A binder to this VOC domain-containing protein faces a mixed surface: β-strands and loops on which aromatic and aliphatic side chains lie among polar and acidic ones. Covering the nonpolar groups releases water, but every polar group buried along with them needs a new partner.

Target sequence: MELGAFSVSLTVKDINKSKAFYENLGFQSFGGDPEQHWLIMKNGSCVIGLFQGMFEQNILTFNPGWNQEAENMDWFTDVRDLQKQLKEKGIKILSEADEAGEGPESFTIEDPDGNPILIDQHR

Starting nanobody (VHH): QVQLVESGGGLVQAGGSLRLSCAASGRTLRHTINGWFRQAPGKERDIVAAIVSELGLTYYADSVKGRFTISRDNAKNTVYLQMNSLKPEDTAVYYCNALPVPLISSDRYVSWGQGTQVTVSS

Here is the predicted structure of the unmutated complex.
Amino acid sequence: MELGAFSVSLTVKDINKSKAFYENLGFQSFGGDPEQHWLIMKNGSCVIGLFQGMFEQNILTFNPGWNQEAENMDWFTDVRDLQKQLKEKGIKILSEADEAGEGPESFTIEDPDGNPILIDQHR
Amino acid sequence: QVQLVESGGGLVQAGGSLRLSCAASGRTLRHTINGWFRQAPGKERDIVAAIVSELGLTYYADSVKGRFTISRDNAKNTVYLQMNSLKPEDTAVYYCNALPVPLISSDRYVSWGQGTQVTVSS
């Protein structure tokens, strides 16, 4: 099972302080805008998002159909098919993708410890 | 492009309530983080509340916790801010925004509305 590109979305209190911290770990800005309270940073294949004041739990995010450069992959499992496969494995889907149609969709799950996981297809 | 229009502002007495609406057109608010911000005269624009509706996750600034509630109605493509127990210090222009849910790429957009004035008199 391939879930696509991976990132961790971190809730932060001071995005400029956090940006400086991750720059010292070799991360560089990739997208977003700190003045708009969000920023995506990369260090090689490691991707993090910094979000100031938007949610209170860190989020694991997967993007079906994208590689770690946010480029479309030639082959991938559609988010609706991933949802069906996870349901067959007995995993509870919290916010379901609409199984009708094509293109962008998302669903959410939690791990056994309640950590949020977002499966978010943008193609 | 998504276009956002705020409404529901006005003049209210301290202790009163208002409900702000942020109606979206052009694109669905699905797959977005929606926030309410406010700006008082001479001050910077500050976060008030935000919602990631696919996860049921919300955020509230400490100054509004317990008084304000953010919600989203996907069928109406609208985000709401219910403001109760209003205080004079809540006086500001209130703006809503939409940005992509946390994702690996995009600096294409944060969409903002034009704002709606809330004035709380003592």

The nanobody meets this surface mainly through three loops, CDR1, CDR2 and CDR3, and each variant alters the best design so far. All structures and all gains, losses and ties described here are computed, not measured.

## Variant 1

His31Arg/Ile33Gln/Leu103Gly/Ile104Asn alters two loops. Binder His31 hydrogen-bonds to target Ser106 and Asp120, Ile33 meets target Phe51, Met54 and Phe55, and Leu103 and Ile104 share target Trp66. With these substitutions, the binder is predicted to underperform the starting design. No reliable pose emerges, but lost nonpolar surface is a plausible cause.

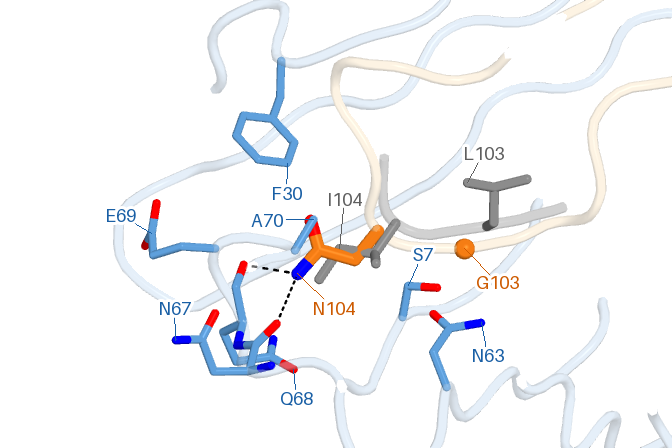
Ile104Asn and Leu103Gly near target Ser7, Gln68 and Ala70, with old side chains gray, new ones orange and target residues blue. These views use one predicted model apiece and draw its polar contacts as dashes; a bond that most other predictions lack is treated as absent in the text.

## Variant 2

In Glu54Asn/Thr58Leu/Leu99Val/Pro100Trp, the original glutamate makes a backbone hydrogen bond to target Thr108, the threonine is peripheral, and the leucine and proline rest against target Trp38. The variant is predicted to bind far worse. Its placement is uncertain, though reshaping two neighbors of Trp38 may spoil the fit.

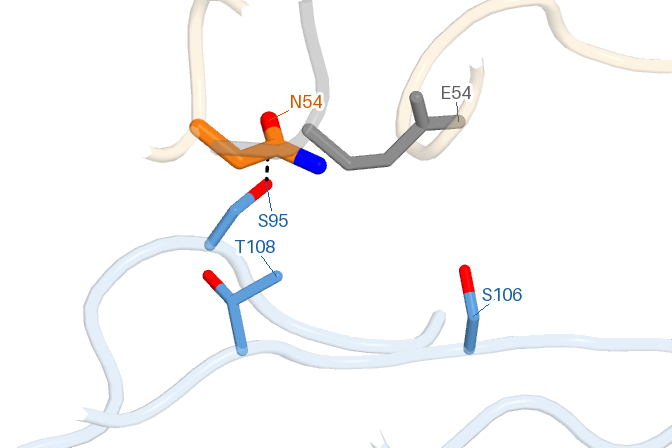
Glu54Asn beside target Ser95, Ser106 and Thr108.

## Variant 3

Arg30Lys/Val110Ile changes an arginine salt-bridged to target Glu105 and a valine touching target Trp38. Predicted affinity stays about the same, so the starting design is retained. Lysine keeps the bridge and isoleucine adds target Gln36, largely preserving the chemistry.

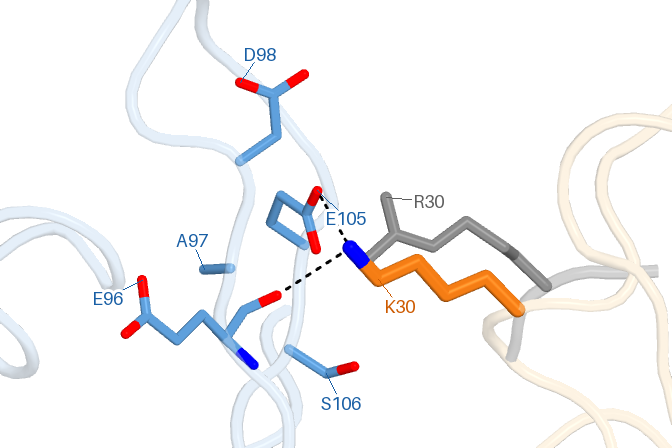
Arg30Lys near target Glu96, Asp98 and Glu105.

## Variant 4

Asp107Leu replaces an aspartate that grazes target Gly31 and Gly32. This form is predicted to perform on a par with the starting design and is not kept. The leucine finds no lasting partner, which probably explains the tie.

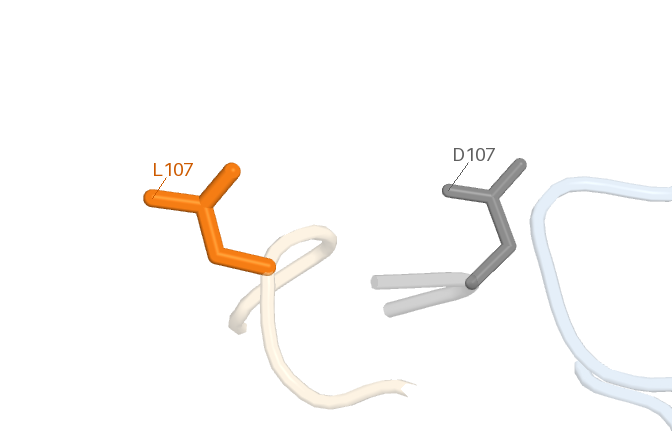
Asp107Leu, with the old binder superimposed on the new pose and no target residue close enough to draw.

## Variant 5

Leu99Glu/Asp107Gln changes the same aspartate and the leucine lying against target Trp38 and Met54. With both in place, the modelled binder falls far short of the starting design. No dependable pose results; the likeliest cost is burying a carboxylate against nonpolar side chains.

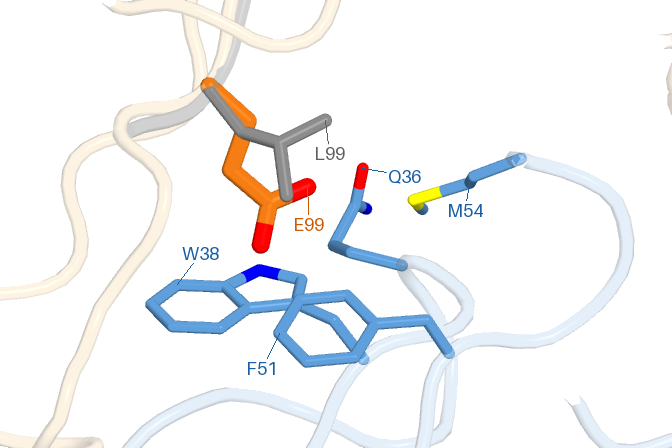
Leu99Glu, superimposed on the earlier pose, near target Trp38, Phe51 and Met54.

## Variant 6

Ile33Tyr/Ala50Gln/Pro100Phe/Tyr109Met enlarges the isoleucine and alanine on target Met54 and the proline on target Trp38; binder Tyr109 has no steady partner. The variant is expected to bind far worse. Crowding is a reasonable inference, although the complex cannot be modelled confidently.

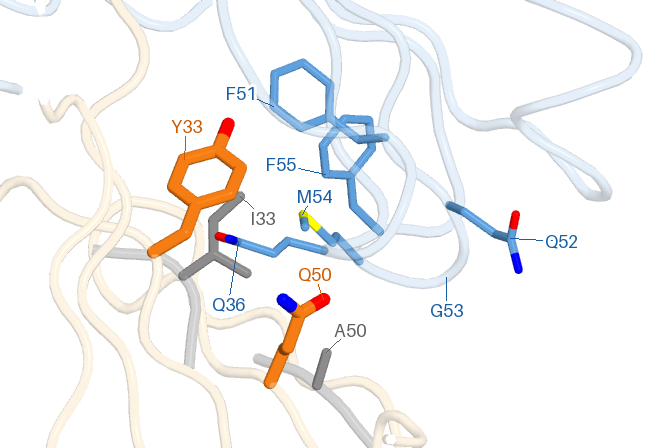
Ile33Tyr and Ala50Gln near target Phe51, Met54 and Phe55.

## Variant 7

Ala50Arg/Tyr59Glu replaces two neighbors of target Met54, of which the tyrosine also meets target Gly53 and Glu56. Predicted affinity drops sharply. The binding mode is unresolved, but charges probably suit the methionine poorly, and glutamate may repel Glu56.

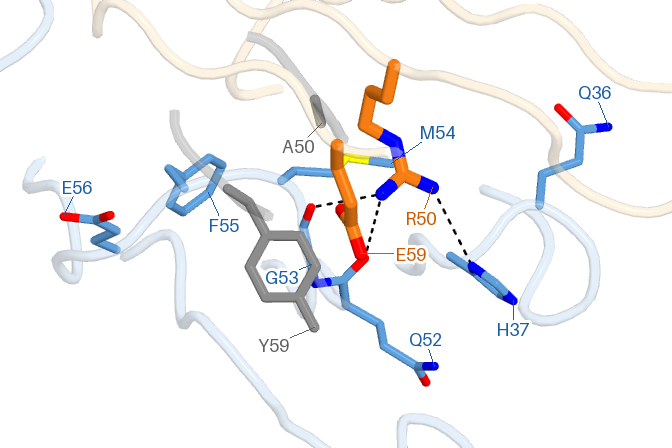
Ala50Arg and Tyr59Glu near target Gly53, Met54 and Glu56.

## Variant 8

Arg30Gly removes the side chain that pairs with target Glu105. This form is predicted to perform better and becomes the best design so far. Glycine holds no steady contact, yet binder Pro102 gains target His122, and binder Leu103 and Ile104 gain target Ser7. Freeing CDR1 may let CDR3 settle differently.

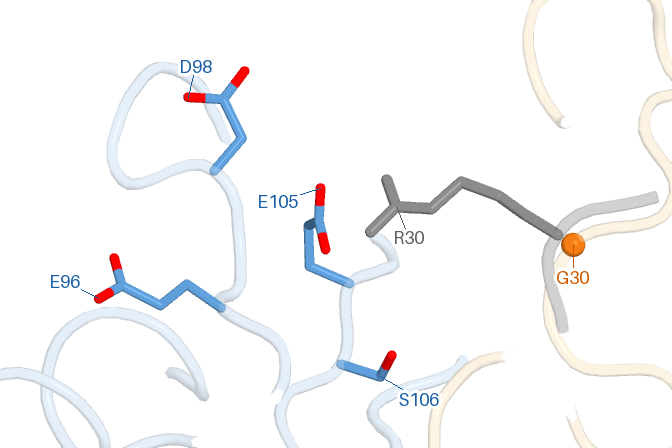
Arg30Gly near target Glu105 and Ser106.

## Variant 9

Leu103Ile/Val110Ile alters the valine on target Trp38 and a leucine now lying against target Ser7, Ser9, Ile40 and Phe51. With this pair, the binder is predicted to trail the best design so far. Of those four partners, binder Ile103 keeps only Ser7. Since Val110Ile was tolerated in variant 3, isoleucine's branching close to the backbone at 103 is the likelier cause.

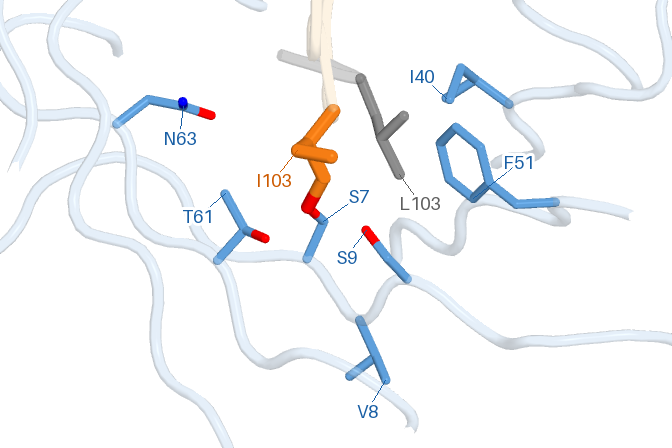
Leu103Ile among target Ser7, Ser9, Ile40 and Phe51.

## Variant 10

Pro102Asn/Ser106Ala/Arg108Tyr replaces a proline on target Trp66 and His122, a serine on target Phe30 and an arginine on target Ile40. The variant is predicted to bind better and is carried forward. Asparagine keeps both partners, the other two positions lose theirs, and binder Ile104 picks up target Trp66. These contacts do not clearly explain the gain.

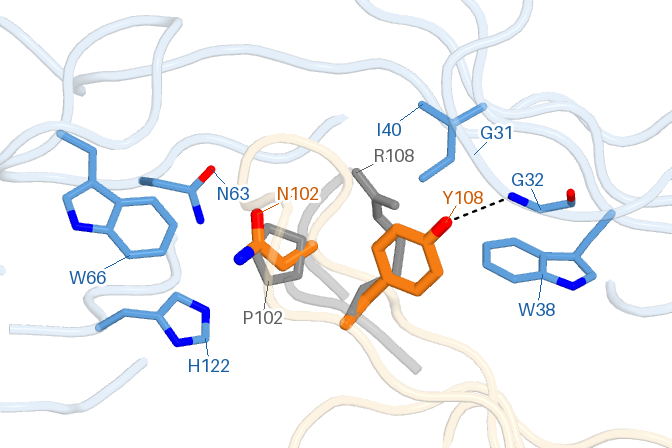
Pro102Asn and Arg108Tyr with target Trp38, Ile40, Trp66 and His122.

## Variant 11

Leu55Tyr changes a CDR2 leucine seated on target Ile59, Thr108 and Pro116. Predicted affinity goes down, so leucine stays. Tyrosine retains only Thr108, perhaps because its hydroxyl is hard to accommodate in this largely nonpolar patch.

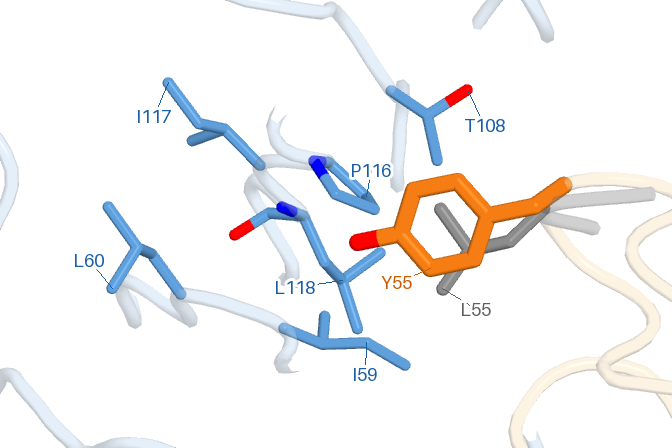
Leu55Tyr near target Ile59, Thr108 and Pro116.

## Variant 12

Glu54Ser/Leu55Phe/Asn102Ile/Ser105Ala changes that leucine again, a glutamate now just brushing target Ser95 and Thr108, and two neighbors of target Trp66. This form is computed to outperform the best design so far and replaces it. Binder Phe55 keeps leucine's partners and adds target Ile117 and Leu118, while positions 102 and 105 keep theirs with less polar side chains. Greater nonpolar burial may help, though no single substitution can be credited.

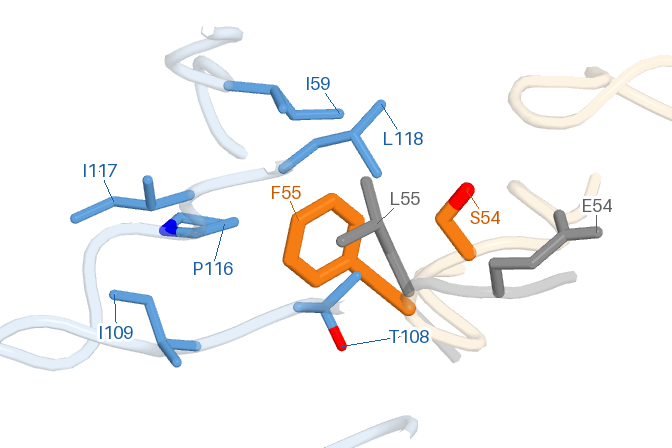
Leu55Phe and Glu54Ser near target Thr108, Pro116, Ile117 and Leu118.

## Variant 13

His31Leu/Pro100Ser replaces a histidine now on target Leu118 and a proline left without a steady partner. With both in place, the binder is predicted to outbind the best design so far, and both are kept. Binder Leu31 reaches target Phe51, Ser100 stays free, and Val101 gains target Ile40 and Phe51. Binder Ser54 also forms a backbone hydrogen bond to target Thr108. Fuller coverage of Phe51 plausibly contributes.

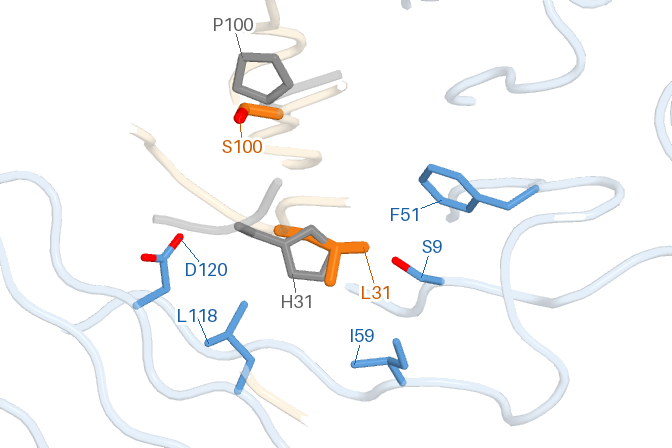
His31Leu and Pro100Ser with target Phe51, Ile59 and Leu118.

## Variant 14

Ile33Pro/Phe55Leu/Ile104Ala/Ala105Ser spans all three loops. Binder Ile33 touches target Phe51, Met54 and Phe55, binder Phe55 covers the patch around target Pro116, and the other two share target Trp66. The variant is predicted to bind about as well and is not adopted. Positions 33, 55 and 104 lose partners, but binder Leu31, Leu57 and Tyr59 close onto target Phe55, possibly compensating.

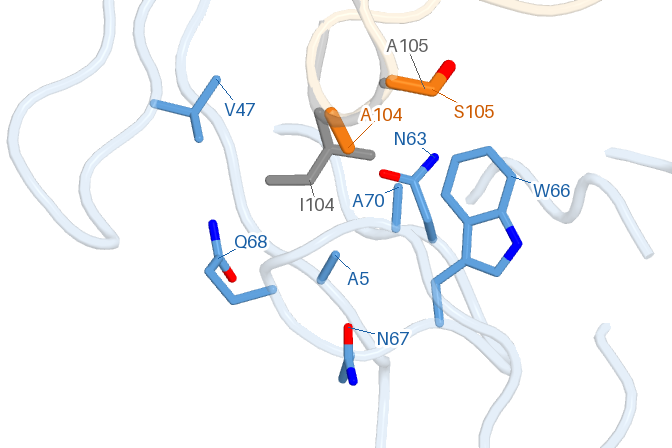
Ile104Ala and Ala105Ser near target Ala5, Val47, Trp66 and Gln68.

## Variant 15

Tyr108Phe removes the hydroxyl from a ring that now rests on target Trp38. Predicted affinity is essentially unchanged, and tyrosine stays. Phenylalanine keeps the contact, suggesting that the hydroxyl matters little.

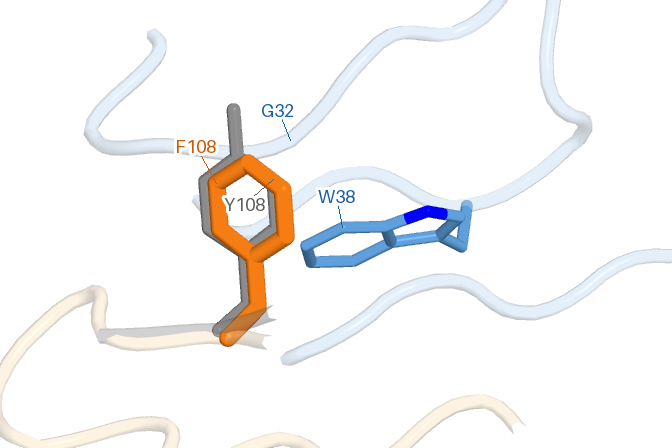
Tyr108Phe beside target Gly32 and Trp38.

## Variant 16

Leu57Ser/Leu103Phe replaces one leucine on target Gln57, Ile59 and Pro116 and another on target Ser7, Ser9, Ile48, Gly49 and Phe51. This form is predicted to perform far worse than the best design so far. Serine loses contact, while phenylalanine gains target Ile40 but gives up both serines and Ile48. Either lost burial or a mismatched shape could be responsible.

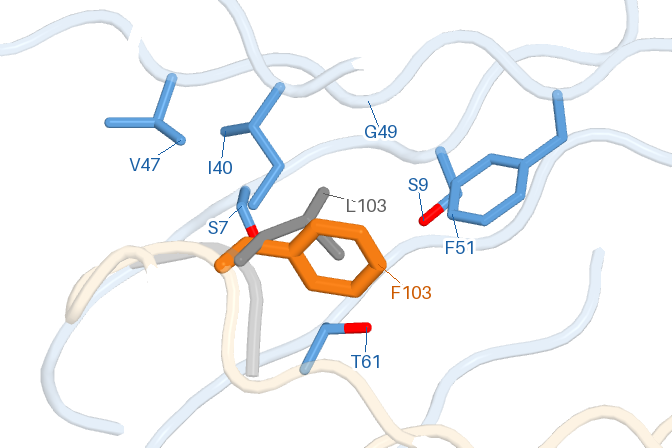
Leu103Phe among target Ser7, Ile40, Gly49 and Phe51.

## What the predictions favor

The best design overall is variant 13, predicted to bind far better than the start, with a confidently modelled interface. It carries Arg30Gly/His31Leu/Glu54Ser/Leu55Phe/Pro100Ser/Pro102Ile/Ser105Ala/Ser106Ala/Arg108Tyr.

Final sequence: QVQLVESGGGLVQAGGSLRLSCAASGRTLGLTINGWFRQAPGKERDIVAAIVSSFGLTYYADSVKGRFTISRDNAKNTVYLQMNSLKPEDTAVYYCNALSVILIAADYYVSWGQGTQVTVSS

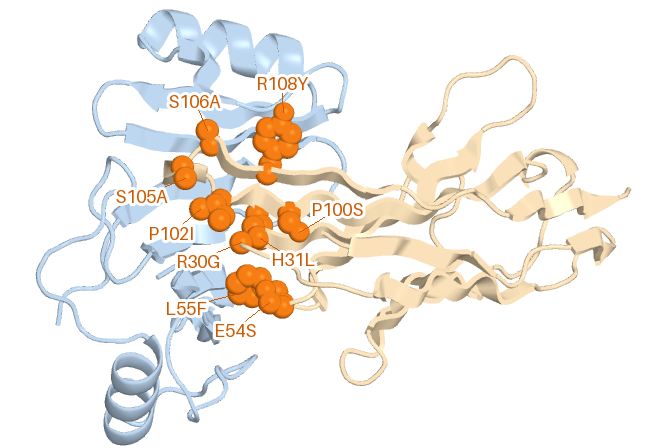
The final complex, with the target pale blue, the binder pale orange and side chains that differ from the start as orange spheres.

The predictions favor a largely nonpolar, closely fitted interface. Binder Leu31, Ile33, Ala50, Val52, Tyr59, Leu99 and Val101 cover target Trp38, Phe51, Met54 and Phe55. Leucine at binder position 57 and phenylalanine or leucine at 55 suit the patch around target Ile59 and Pro116. Leucine fits best at 103 among the residues tried, nonpolar side chains at 102, 104 and 105 meet target Trp66, and either tyrosine or phenylalanine serves at 108. The salt bridge from binder position 30 is dispensable.

The predictions disfavor tyrosine at binder position 55. Less certainly, because these substitutions came in groups, they also disfavor charges facing target Met54, bulky residues at 33, 50 and 100, and serine at 57.